# Redesigning a nanobody against a UbiD family decarboxylase: questions and answers

The target is a UbiD family decarboxylase from Bacillota; the sequence shown may be one domain of it.

Target sequence: MAGIGDYISKTDIQLIKNKISTLQELPLETFHKNIKAISYLTYLLEKVGIKPIIVGGHAVEIYTLGQYTTVDVDIVLSGRELAREIFEELSFAKGQGFRHWYHEELGLPIEIPDDILAGSMDRIIQVTIEEGFHVYVIGIEDLILDRARAAVYWNSSGDREWSLLLMNAQYEEIDFEYLENEAKKEPDDSVFKLIIDLRNETEKYLNG

Starting nanobody, numbered sequentially along the chain: EVQLVESGGGLVQAGGSLRLSCVASGITDRSFEMAWYRQPPGNERDWVATILLGATKYADSVKGRFTVSRDNAKNTLYLQMNSLEPEDTATYYCWDSSYRIWGQGTLVTVSS

The two are predicted to dock like this:
């Protein structure tokens, strides 16, 4: 089985190690440090053909300018063998199974809940964090659906609030036809009704 | 080469409005975070507003009067300034956090 040395030069590995080491010294908030760290990790993962996608609470944090705060960074990725080598090379400590990684010096916990995105790969966005470094983030519509499902199926008022906040913050970027059509695919109409309610609330708020 | 060019500054009477633009060139992907700062004559640069993927945050002194927005298709950042006061007189600068670059600035003068 090919190792990361077949895809990544020692120079590139050392570059990323240096950027992570320097990152701790920058006068940046944890949110900005974490997103930069993920962009450096993404650089190496892409060298081995892995496209990590930020999902879950960290994606909410990104789309809401830190109004939502999360402890873990949730990433969907495939190719666990090569990804494991990269995490270890960058001094991430393995937690329970492959799903949990922790970088002690950065205080950065990473969770890998799945290797398949619950959403459209065509709608992920690429965001430049630093020149030459970027992250991939789940599309806003699929993220809103994720939060709306939690609000409905877990009767979570908190997740309803986050769905509304996301929709308010990202209103001009949302493809509502796609969002509403995907909501109709749920087993019943509760998620769809919630999406319509949130849209009505958002439009009144923005127009009022 | 990434560049930011501000425009829309000028002389305006108190209570008036101006819309500033910041055009980003040489960018092929969406930038993470952009902001407006201002530098009053003889003073340091002060943060005004930030936008990150559509989410916005404002300095207390401009909240409710200024609105930041971004047109990603045109790579253009806007600052709509309403109810202008003489204290808003400053050179306004656009900042891109991803490339760590400033624009040249555009002067706003608010007269009594």
């Amino acid at each position: 089985m090919a190792g990361i040395g077949d895809y990544i030069s020692k120079t590139d590995i050392q570059l990323i190690k240096n950027k992570i080491s320097t990152l701790q010294e920058l006068p940046l908030e944890t949110f900005h440090k974490n997103i930069k760290a993920i962009s450096y990790l993404t650089y190496l993962l892409e060298k081995v053909g892995i496209k990590p996608i930020i999902v879950g609470g960290h994606a909410v944090e990104i789309y809401t300018l830190g109004q939502y705060t999360t402890v873990d960074v949730d990433i969907v990725l495939s190719g666990r063998e090569l990804a494991r080598e990269i995490f270890e090379e960058l001094s991430f400590a393995k937690g329970q199974g492959f799903r949990h990684w922790y970088h002690e010096e950065l205080g950065l916990p990473i969770e890998i809940p799945d290797d398949i995105l619950a959403g459209s790969m065509d709608r992920i966005i690429q965001v430049t964090i630093e020149e030459g470094f970027h992250v991939y983030v789940i599309g806003i519509e699929d993220l809103i659906l994720d939060r709306a499902r939690a609000a409905v199926y877990w009767n979570s008022s908190g997740d309803r609030e986050w769905s509304l906040l996301l929709m308010n913050a990202q209103y001009e970027e949302i493809d509502f036809e796609y969002l509403e059509n995907e909501a109709k695919k749920e087993p019943d109409d509760s998620v769809f009704k919630l999406i319509i309610d949130l849209r009505n609330e958002t439009e009144k708020y923005l127009n009022g | 080469e990434v560049q930011l060019v501000e425009s829309g500054g000028g002389l305006v009477q108190a209570g008036g409005s101006l819309r500033l633009s910041c055009v980003a060139s040489g960018i092929t992907d969406r930038s993470f975070e952009m902001a407006w700062y201002r530098q009053p004559p003889g003073n340091e640069r002060d943060w005004v507003a930030t936008i990150l993927l559509g989410a916005t945050k404002y300095a207390d002194s401009v909240k409710g009067r200024f609105t930041v927005s971004r047109d990603n298709a045109k790579n253009t950042l806007y600052l709509q300034m309403n109810s202008l006061e003489p204290e808003d007189t400053a050179t306004y600068y656009c900042w891109d956090s991803s490339y760590r670059i400033w624009g040249q600035g555009t002067l706003v003068t608010v007269s009594s």

All structures and binding effects described here are computed, not measured.

## 1. F32L

Q: The starting nanobody is the first reference. Position 32 lies in CDR1, and the replacement F32L exchanges an aromatic side chain for a smaller, aliphatic one. How does the candidate compare?

A: It is more likely to bind, by the model, and L32 is carried forward. In the reference, the binder's F32 touches the target's F31 and I35, on a helix, and V127 and I129, on a strand. L32 gives up F31 but keeps the other three, along with a backbone-to-backbone hydrogen bond to T128. Leucine is still hydrophobic, which probably lets it suit this greasy patch despite its smaller size. The contacts alone do not show why it should do better than phenylalanine.

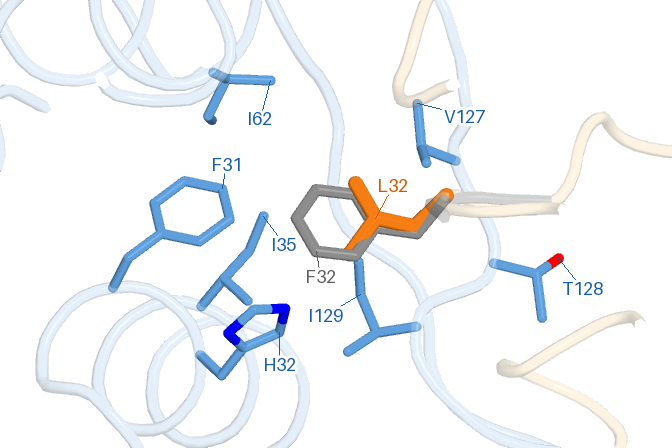
Close-up of F32L, with the old side chain gray, the new one orange and the target's F31, H32, I35, I62, V127, T128 and I129 blue. The close-ups each come from a single predicted structure, whose polar contacts are dashed; the text goes by what most predictions agree on, which may be fewer bonds.

## 2. D29F

Q: Also in CDR1, D29F replaces a small, negatively charged side chain with a large aromatic one. What happens to the predicted binding?

A: Predicted affinity rises, so F29 joins L32 in the reference. Before the replacement, the binder's D29 makes a hydrogen bond to the target's Q126 and rests against it. F29 keeps the touch but loses the hydrogen bond. Elsewhere, K57 in CDR2 gains a contact with the target's L65. A plausible reading is that the broad phenylalanine ring covers Q126 well enough to make up for the lost polar bond, though the contact list does not prove it.

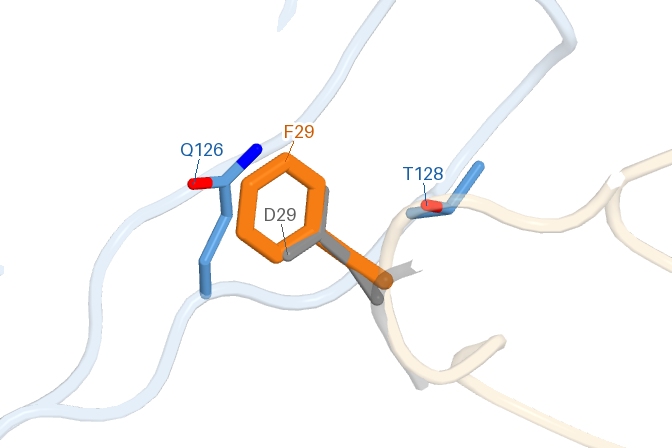
Close-up of D29F, showing the target's Q126 and T128.

## 3. Y99I

Q: Y99 sits in CDR3. Y99I removes its aromatic ring and hydroxyl, leaving a smaller, branched aliphatic side chain. Does the candidate match the reference?

A: No, it underperforms badly in silico, and Y99 stays. In the reference, the binder's Y99 lies against the target's T128, at the end of a strand, and E131, in the loop that follows. With I99 the model cannot place the binder with any confidence, so there are no new contacts to read. The likely problem is that isoleucine lacks the aromatic surface and polar hydroxyl that tyrosine can offer to a threonine and a glutamate.

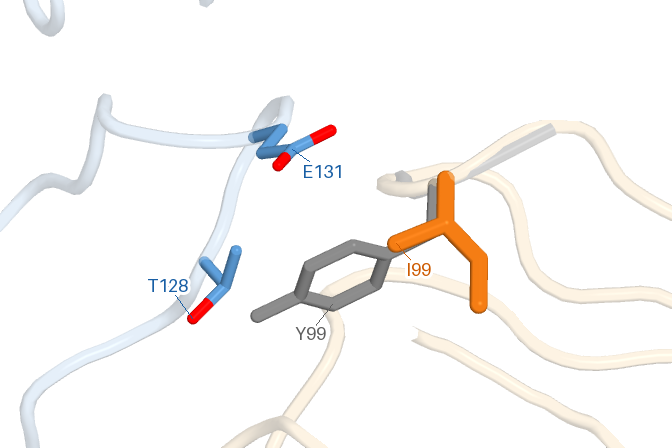
Close-up of Y99I, showing the target's T128 and E131.

## 4. S97F

Q: Two positions earlier in CDR3, S97F replaces a small polar side chain with a large aromatic one. Is that a gain or a loss?

A: The modelled interaction gets stronger, and F97 enters the reference. S97 has no lasting contact with the target, whereas F97 reaches the target's H32 and K36, both on a helix. The neighboring S98 loses a backbone-to-backbone hydrogen bond with E131 at the same time. The new aromatic surface against H32 and K36 presumably outweighs that loss.

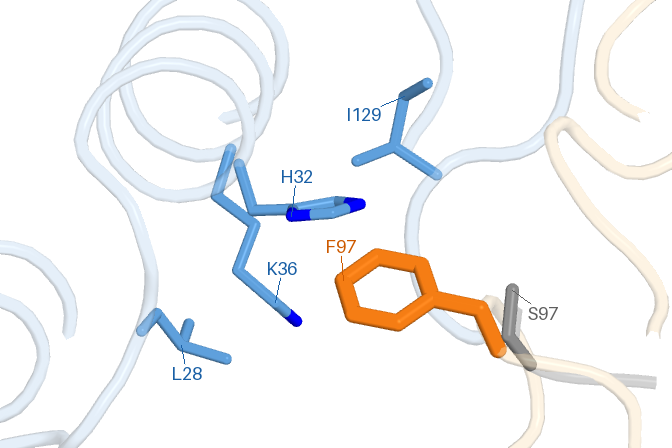
Close-up of S97F, showing the target's L28, H32, K36 and I129.

## 5. L53V and G54H

Q: This candidate carries two replacements side by side in CDR2. L53V shortens an aliphatic side chain, and G54H puts an imidazole ring where there was no side chain at all. What does the pair do?

A: Together they make the candidate far less likely to bind, by the model, so L53 and G54 remain. In the reference, the binder's L53 touches the target's Y63, I125 and V127, and its backbone forms a hydrogen bond to Q170. G54 only grazes A169 and Q170. The model finds no trustworthy placement for the double variant, so neither new side chain has contacts to examine. Histidine's added bulk could crowd a spot that holds only glycine, and valine could reach less far than leucine, but the test does not separate the two.

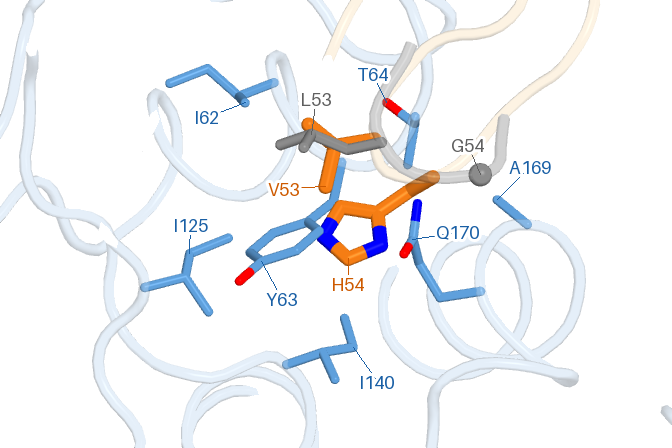
Close-up of L53V and G54H, laid onto the earlier design's pose, showing the target's I62, Y63, T64, I125, I140, A169 and Q170.

## 6. R30W

Q: Back in CDR1, R30W trades a long, positively charged side chain for a bulky aromatic one. How does it score against the reference?

A: Predicted affinity falls sharply, and R30 is kept. The binder's R30 rests against the target's I125 and V127, both on a strand, and shares a backbone-to-backbone hydrogen bond with T128. W30 retains that bond and the contact with I125 but loses V127. The lost contact may contribute, as may the lost positive charge, yet so large a drop is not fully explained by the contacts.

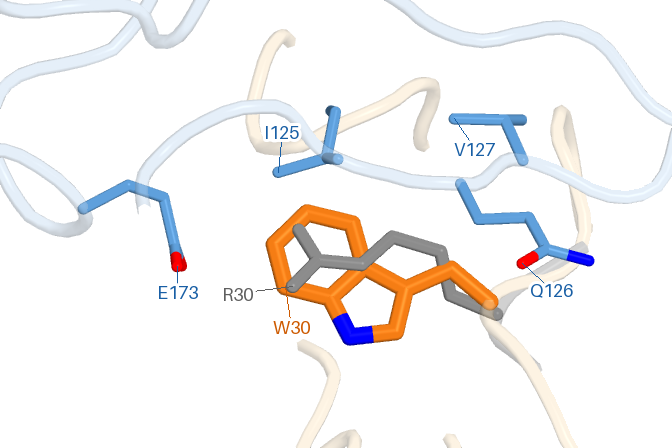
Close-up of R30W, showing the target's I125, Q126, V127 and E173.

## 7. T56D

Q: In CDR2, T56D replaces a neutral polar side chain with a negatively charged one of similar size. Does the change matter?

A: It matters a great deal: the modelled interaction gets much weaker, and T56 stays. Both T56 and D56 make only a glancing contact with the target's L65. Nearby, the binder's L53 shifts its contacts, gaining I62 and losing V127. A likely factor is that a charged aspartate is poorly suited to a spot beside a hydrophobic leucine.

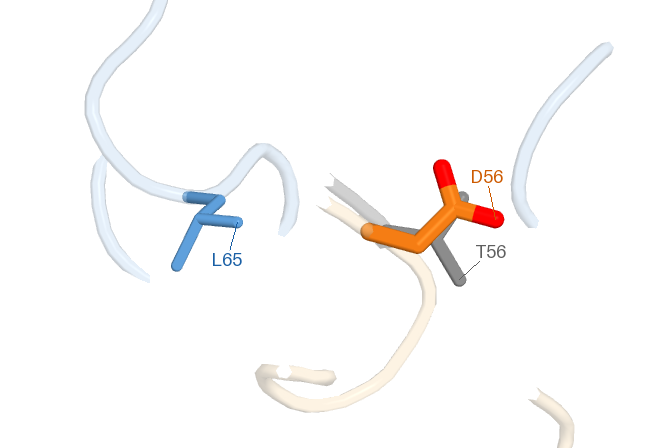
Close-up of T56D, showing the target's L65.

## 8. Y99R

Q: Position 99 in CDR3 comes up again. Y99R swaps the aromatic ring for a long, flexible, positively charged chain, with the acidic E131 close by on the target. Does the charge help?

A: Not in this model, where the candidate falls far behind the reference and Y99 remains. R99 loses T128 and only skims E131. Changes also spread into CDR1: S31 gains a hydrogen bond to the backbone of the target's Q126 and L32 gains T128, but F29 loses Q126, and R30 loses both I125 and V127. Opposite charge evidently does not make up for the tyrosine ring here, perhaps because arginine lacks its aromatic surface.

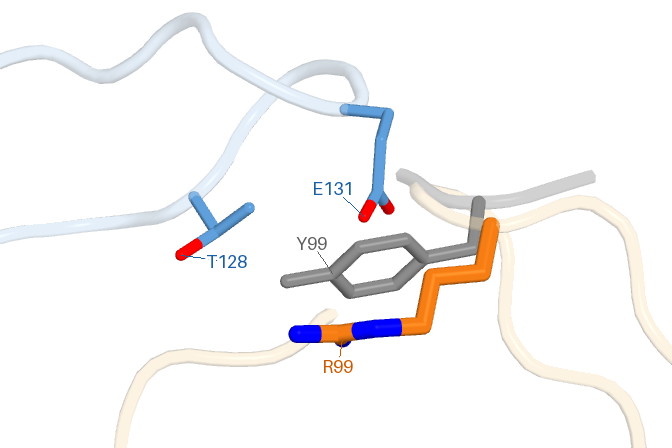
Close-up of Y99R, showing the target's T128 and E131.

## 9. R100N

Q: Next door in CDR3, R100N replaces a long, positively charged side chain with a short, neutral polar one. What is the effect?

A: The candidate outperforms the reference in silico, and N100 is carried forward. R100 just brushes the target's L28, in a loop, and N100 has no steady contact with the target. Little is given up, since a hydrophobic leucine offers an arginine's charge no partner. The contacts do not explain where the predicted gain comes from.

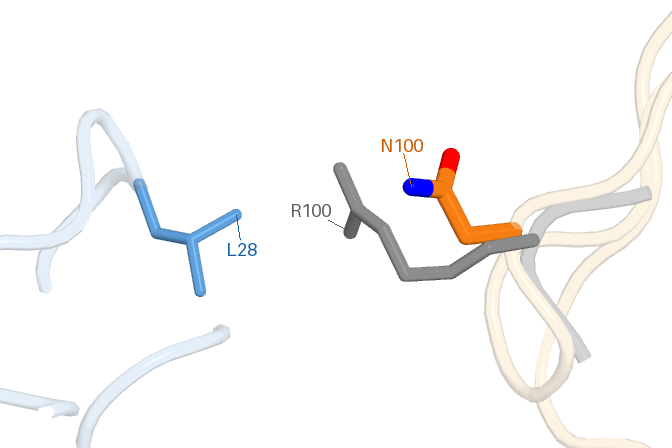
Close-up of R100N, showing the target's L28.

## 10. F97L

Q: F97, now part of the reference, is tested with F97L, which keeps the position hydrophobic but removes the aromatic ring. Is hydrophobicity enough?

A: Apparently not: the candidate is far less likely to bind, by the model, and F97 is retained. F97 lies against the target's H32 and K36, while L97 loses K36 and has only a slight touch on H32. S98 recovers its backbone-to-backbone hydrogen bond with E131, but this does not rescue the prediction. The inference is that the flat aromatic ring offers H32 and K36 something that leucine cannot.

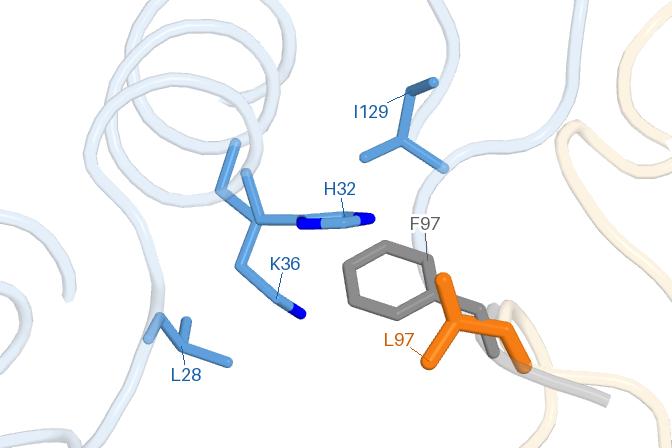
Close-up of F97L, showing the target's L28, H32, K36 and I129.

## 11. S31T and L53M

Q: Two replacements arrive together. S31T in CDR1 adds a methyl group to a small polar side chain, and L53M in CDR2 exchanges one hydrophobic side chain for a longer, more flexible one. Where does the pair land?

A: Predicted affinity rises, and both T31 and M53 enter the reference. The listed contacts are unchanged. Position 31 still lightly meets the target's V127 and T128, and position 53 still touches I62, Y63, I125 and V127, with its backbone hydrogen bond to Q170 intact. Both replacements preserve the general character of the side chain, which fits the preserved contacts. Nothing here explains the gain or shows which replacement brings it.

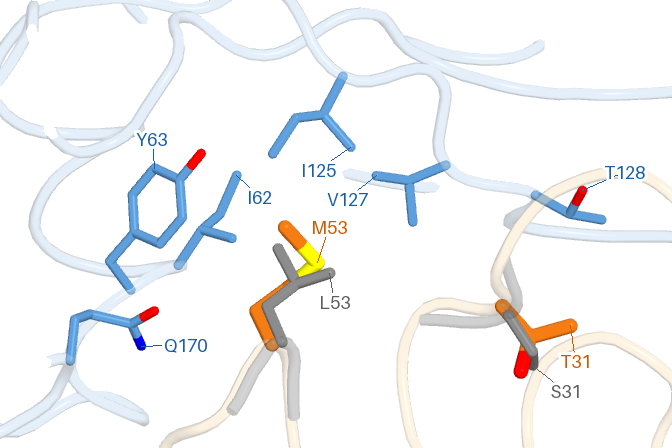
Close-up of S31T and L53M, showing the target's I62, Y63, I125, V127, T128 and Q170.

## 12. S98V

Q: In CDR3, S98V replaces a small side chain that can hydrogen bond with a hydrophobic one that cannot. How does the candidate fare?

A: The modelled interaction gets weaker, and S98 stays. The side chain of S98 makes hydrogen bonds to the backbone of the target's T128 and I129 and also touches both residues. V98 still touches them and adds E130, but the hydrogen bonds are gone, and neighboring Y99 loses T128. Losing the serine's polar group is the probable cause, because the extra contact does not compensate for it.

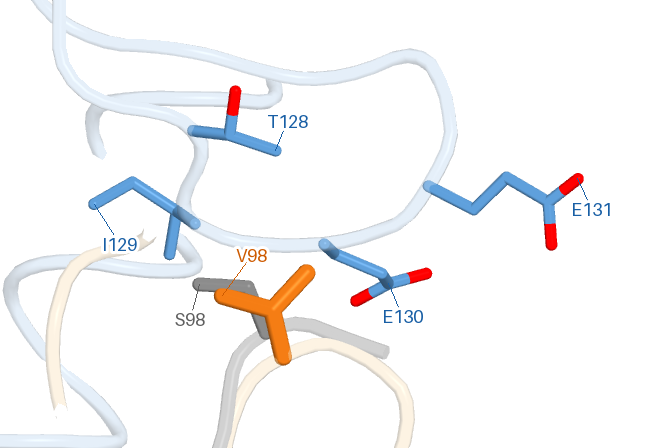
Close-up of S98V, showing the target's T128, I129, E130 and E131.

## 13. Y99A

Q: Y99A cuts the tyrosine at position 99 back to a single methyl group. What does the model make of it?

A: The candidate is less likely to bind, by the model, and Y99 is kept. Y99 touches the target's T128 and E131, and A99 holds no steady contact with either. Alanine is probably just too small to replace what the ring covers.

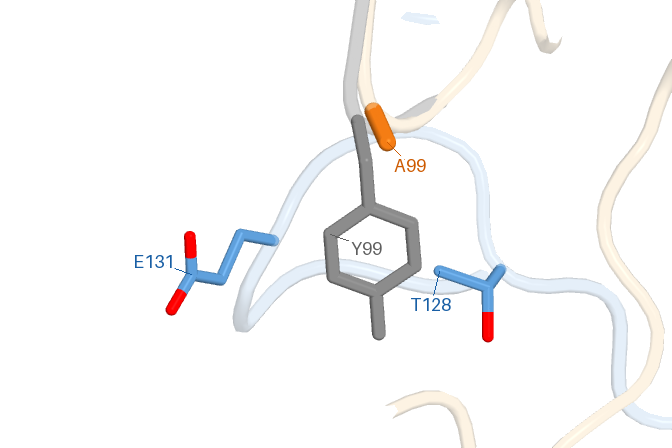
Close-up of Y99A, showing the target's T128 and E131.

## 14. F97I

Q: F97I tries a branched aliphatic side chain in place of the ring at position 97. Does the shape of the hydrophobic group make a difference?

A: The candidate underperforms by a wide margin in silico, so F97 holds its place. I97 keeps its contact with the target's H32 but loses K36. As with leucine at this position, a hydrophobic side chain without a ring seems unable to stand in for phenylalanine.

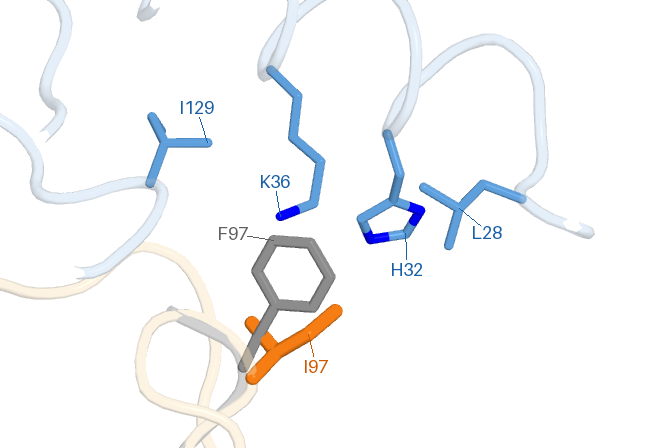
Close-up of F97I, showing the target's L28, H32, K36 and I129.

## 15. Y99G

Q: Y99G removes the side chain at position 99 altogether. What follows?

A: Predicted affinity falls steeply, and the reference is unchanged. G99 has no steady contact with the target, so T128 and E131 are both lost, and R30 in CDR1 also loses V127. Glycine has no side chain to fill the space, and its flexibility may add to the penalty.

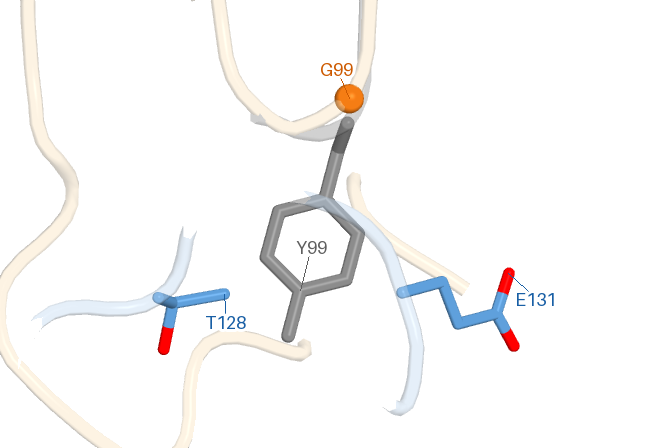
Close-up of Y99G, showing the target's T128 and E131.

## The final design

The overall best is the reference that emerges from candidate 11. It carries D29F, S31T, F32L, L53M, S97F and R100N, and the model predicts far stronger binding for it than for the starting nanobody.

Final sequence: EVQLVESGGGLVQAGGSLRLSCVASGITFRTLEMAWYRQPPGNERDWVATILMGATKYADSVKGRFTVSRDNAKNTLYLQMNSLEPEDTATYYCWDFSYNIWGQGTLVTVSS

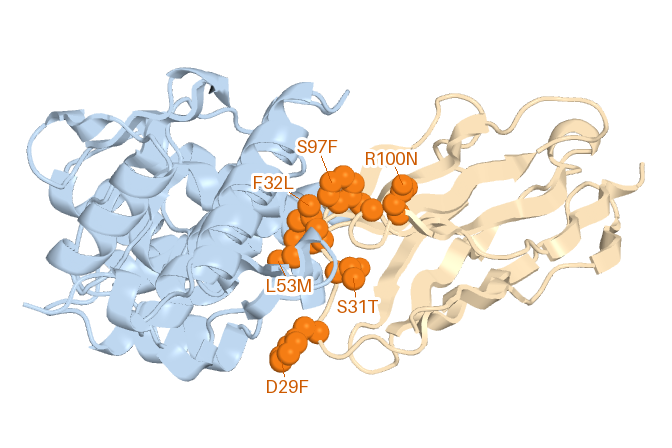
The whole final complex, with the target pale blue, the binder pale orange and the side chains that differ from the start shown as orange spheres.

## What this target wants from a binder

The predictions favor a binder that covers the target's strand from I125 to E130 and the helix residues beside it with mostly hydrophobic and aromatic side chains, plus a few well-placed polar ones.

CDR3 gives the clearest lessons. Position 97 calls for an aromatic side chain against H32 and K36: phenylalanine improves on serine, while leucine and isoleucine both fall far behind phenylalanine. Position 98 favors serine, whose side chain bonds to the backbone of T128 and I129; valine does worse. Position 99 favors tyrosine beside T128 and E131, since isoleucine, arginine, alanine and glycine all score lower. Position 100 tolerates a short, neutral asparagine, which is predicted to be better than arginine.

In CDR1, the model prefers phenylalanine to aspartate at position 29, near Q126, and leucine to phenylalanine at position 32, among I35, V127 and I129. Arginine at position 30 is worth keeping over tryptophan.

In CDR2, position 53 suits a hydrophobic side chain that reaches I62, Y63, I125 and V127. Leucine and methionine both serve, but methionine's own contribution is unknown because it arrives with S31T. Valine at 53 and histidine at 54 fail as a pair, so the blame cannot be divided, and both are best treated with caution. A negative charge at position 56, beside L65, is best avoided.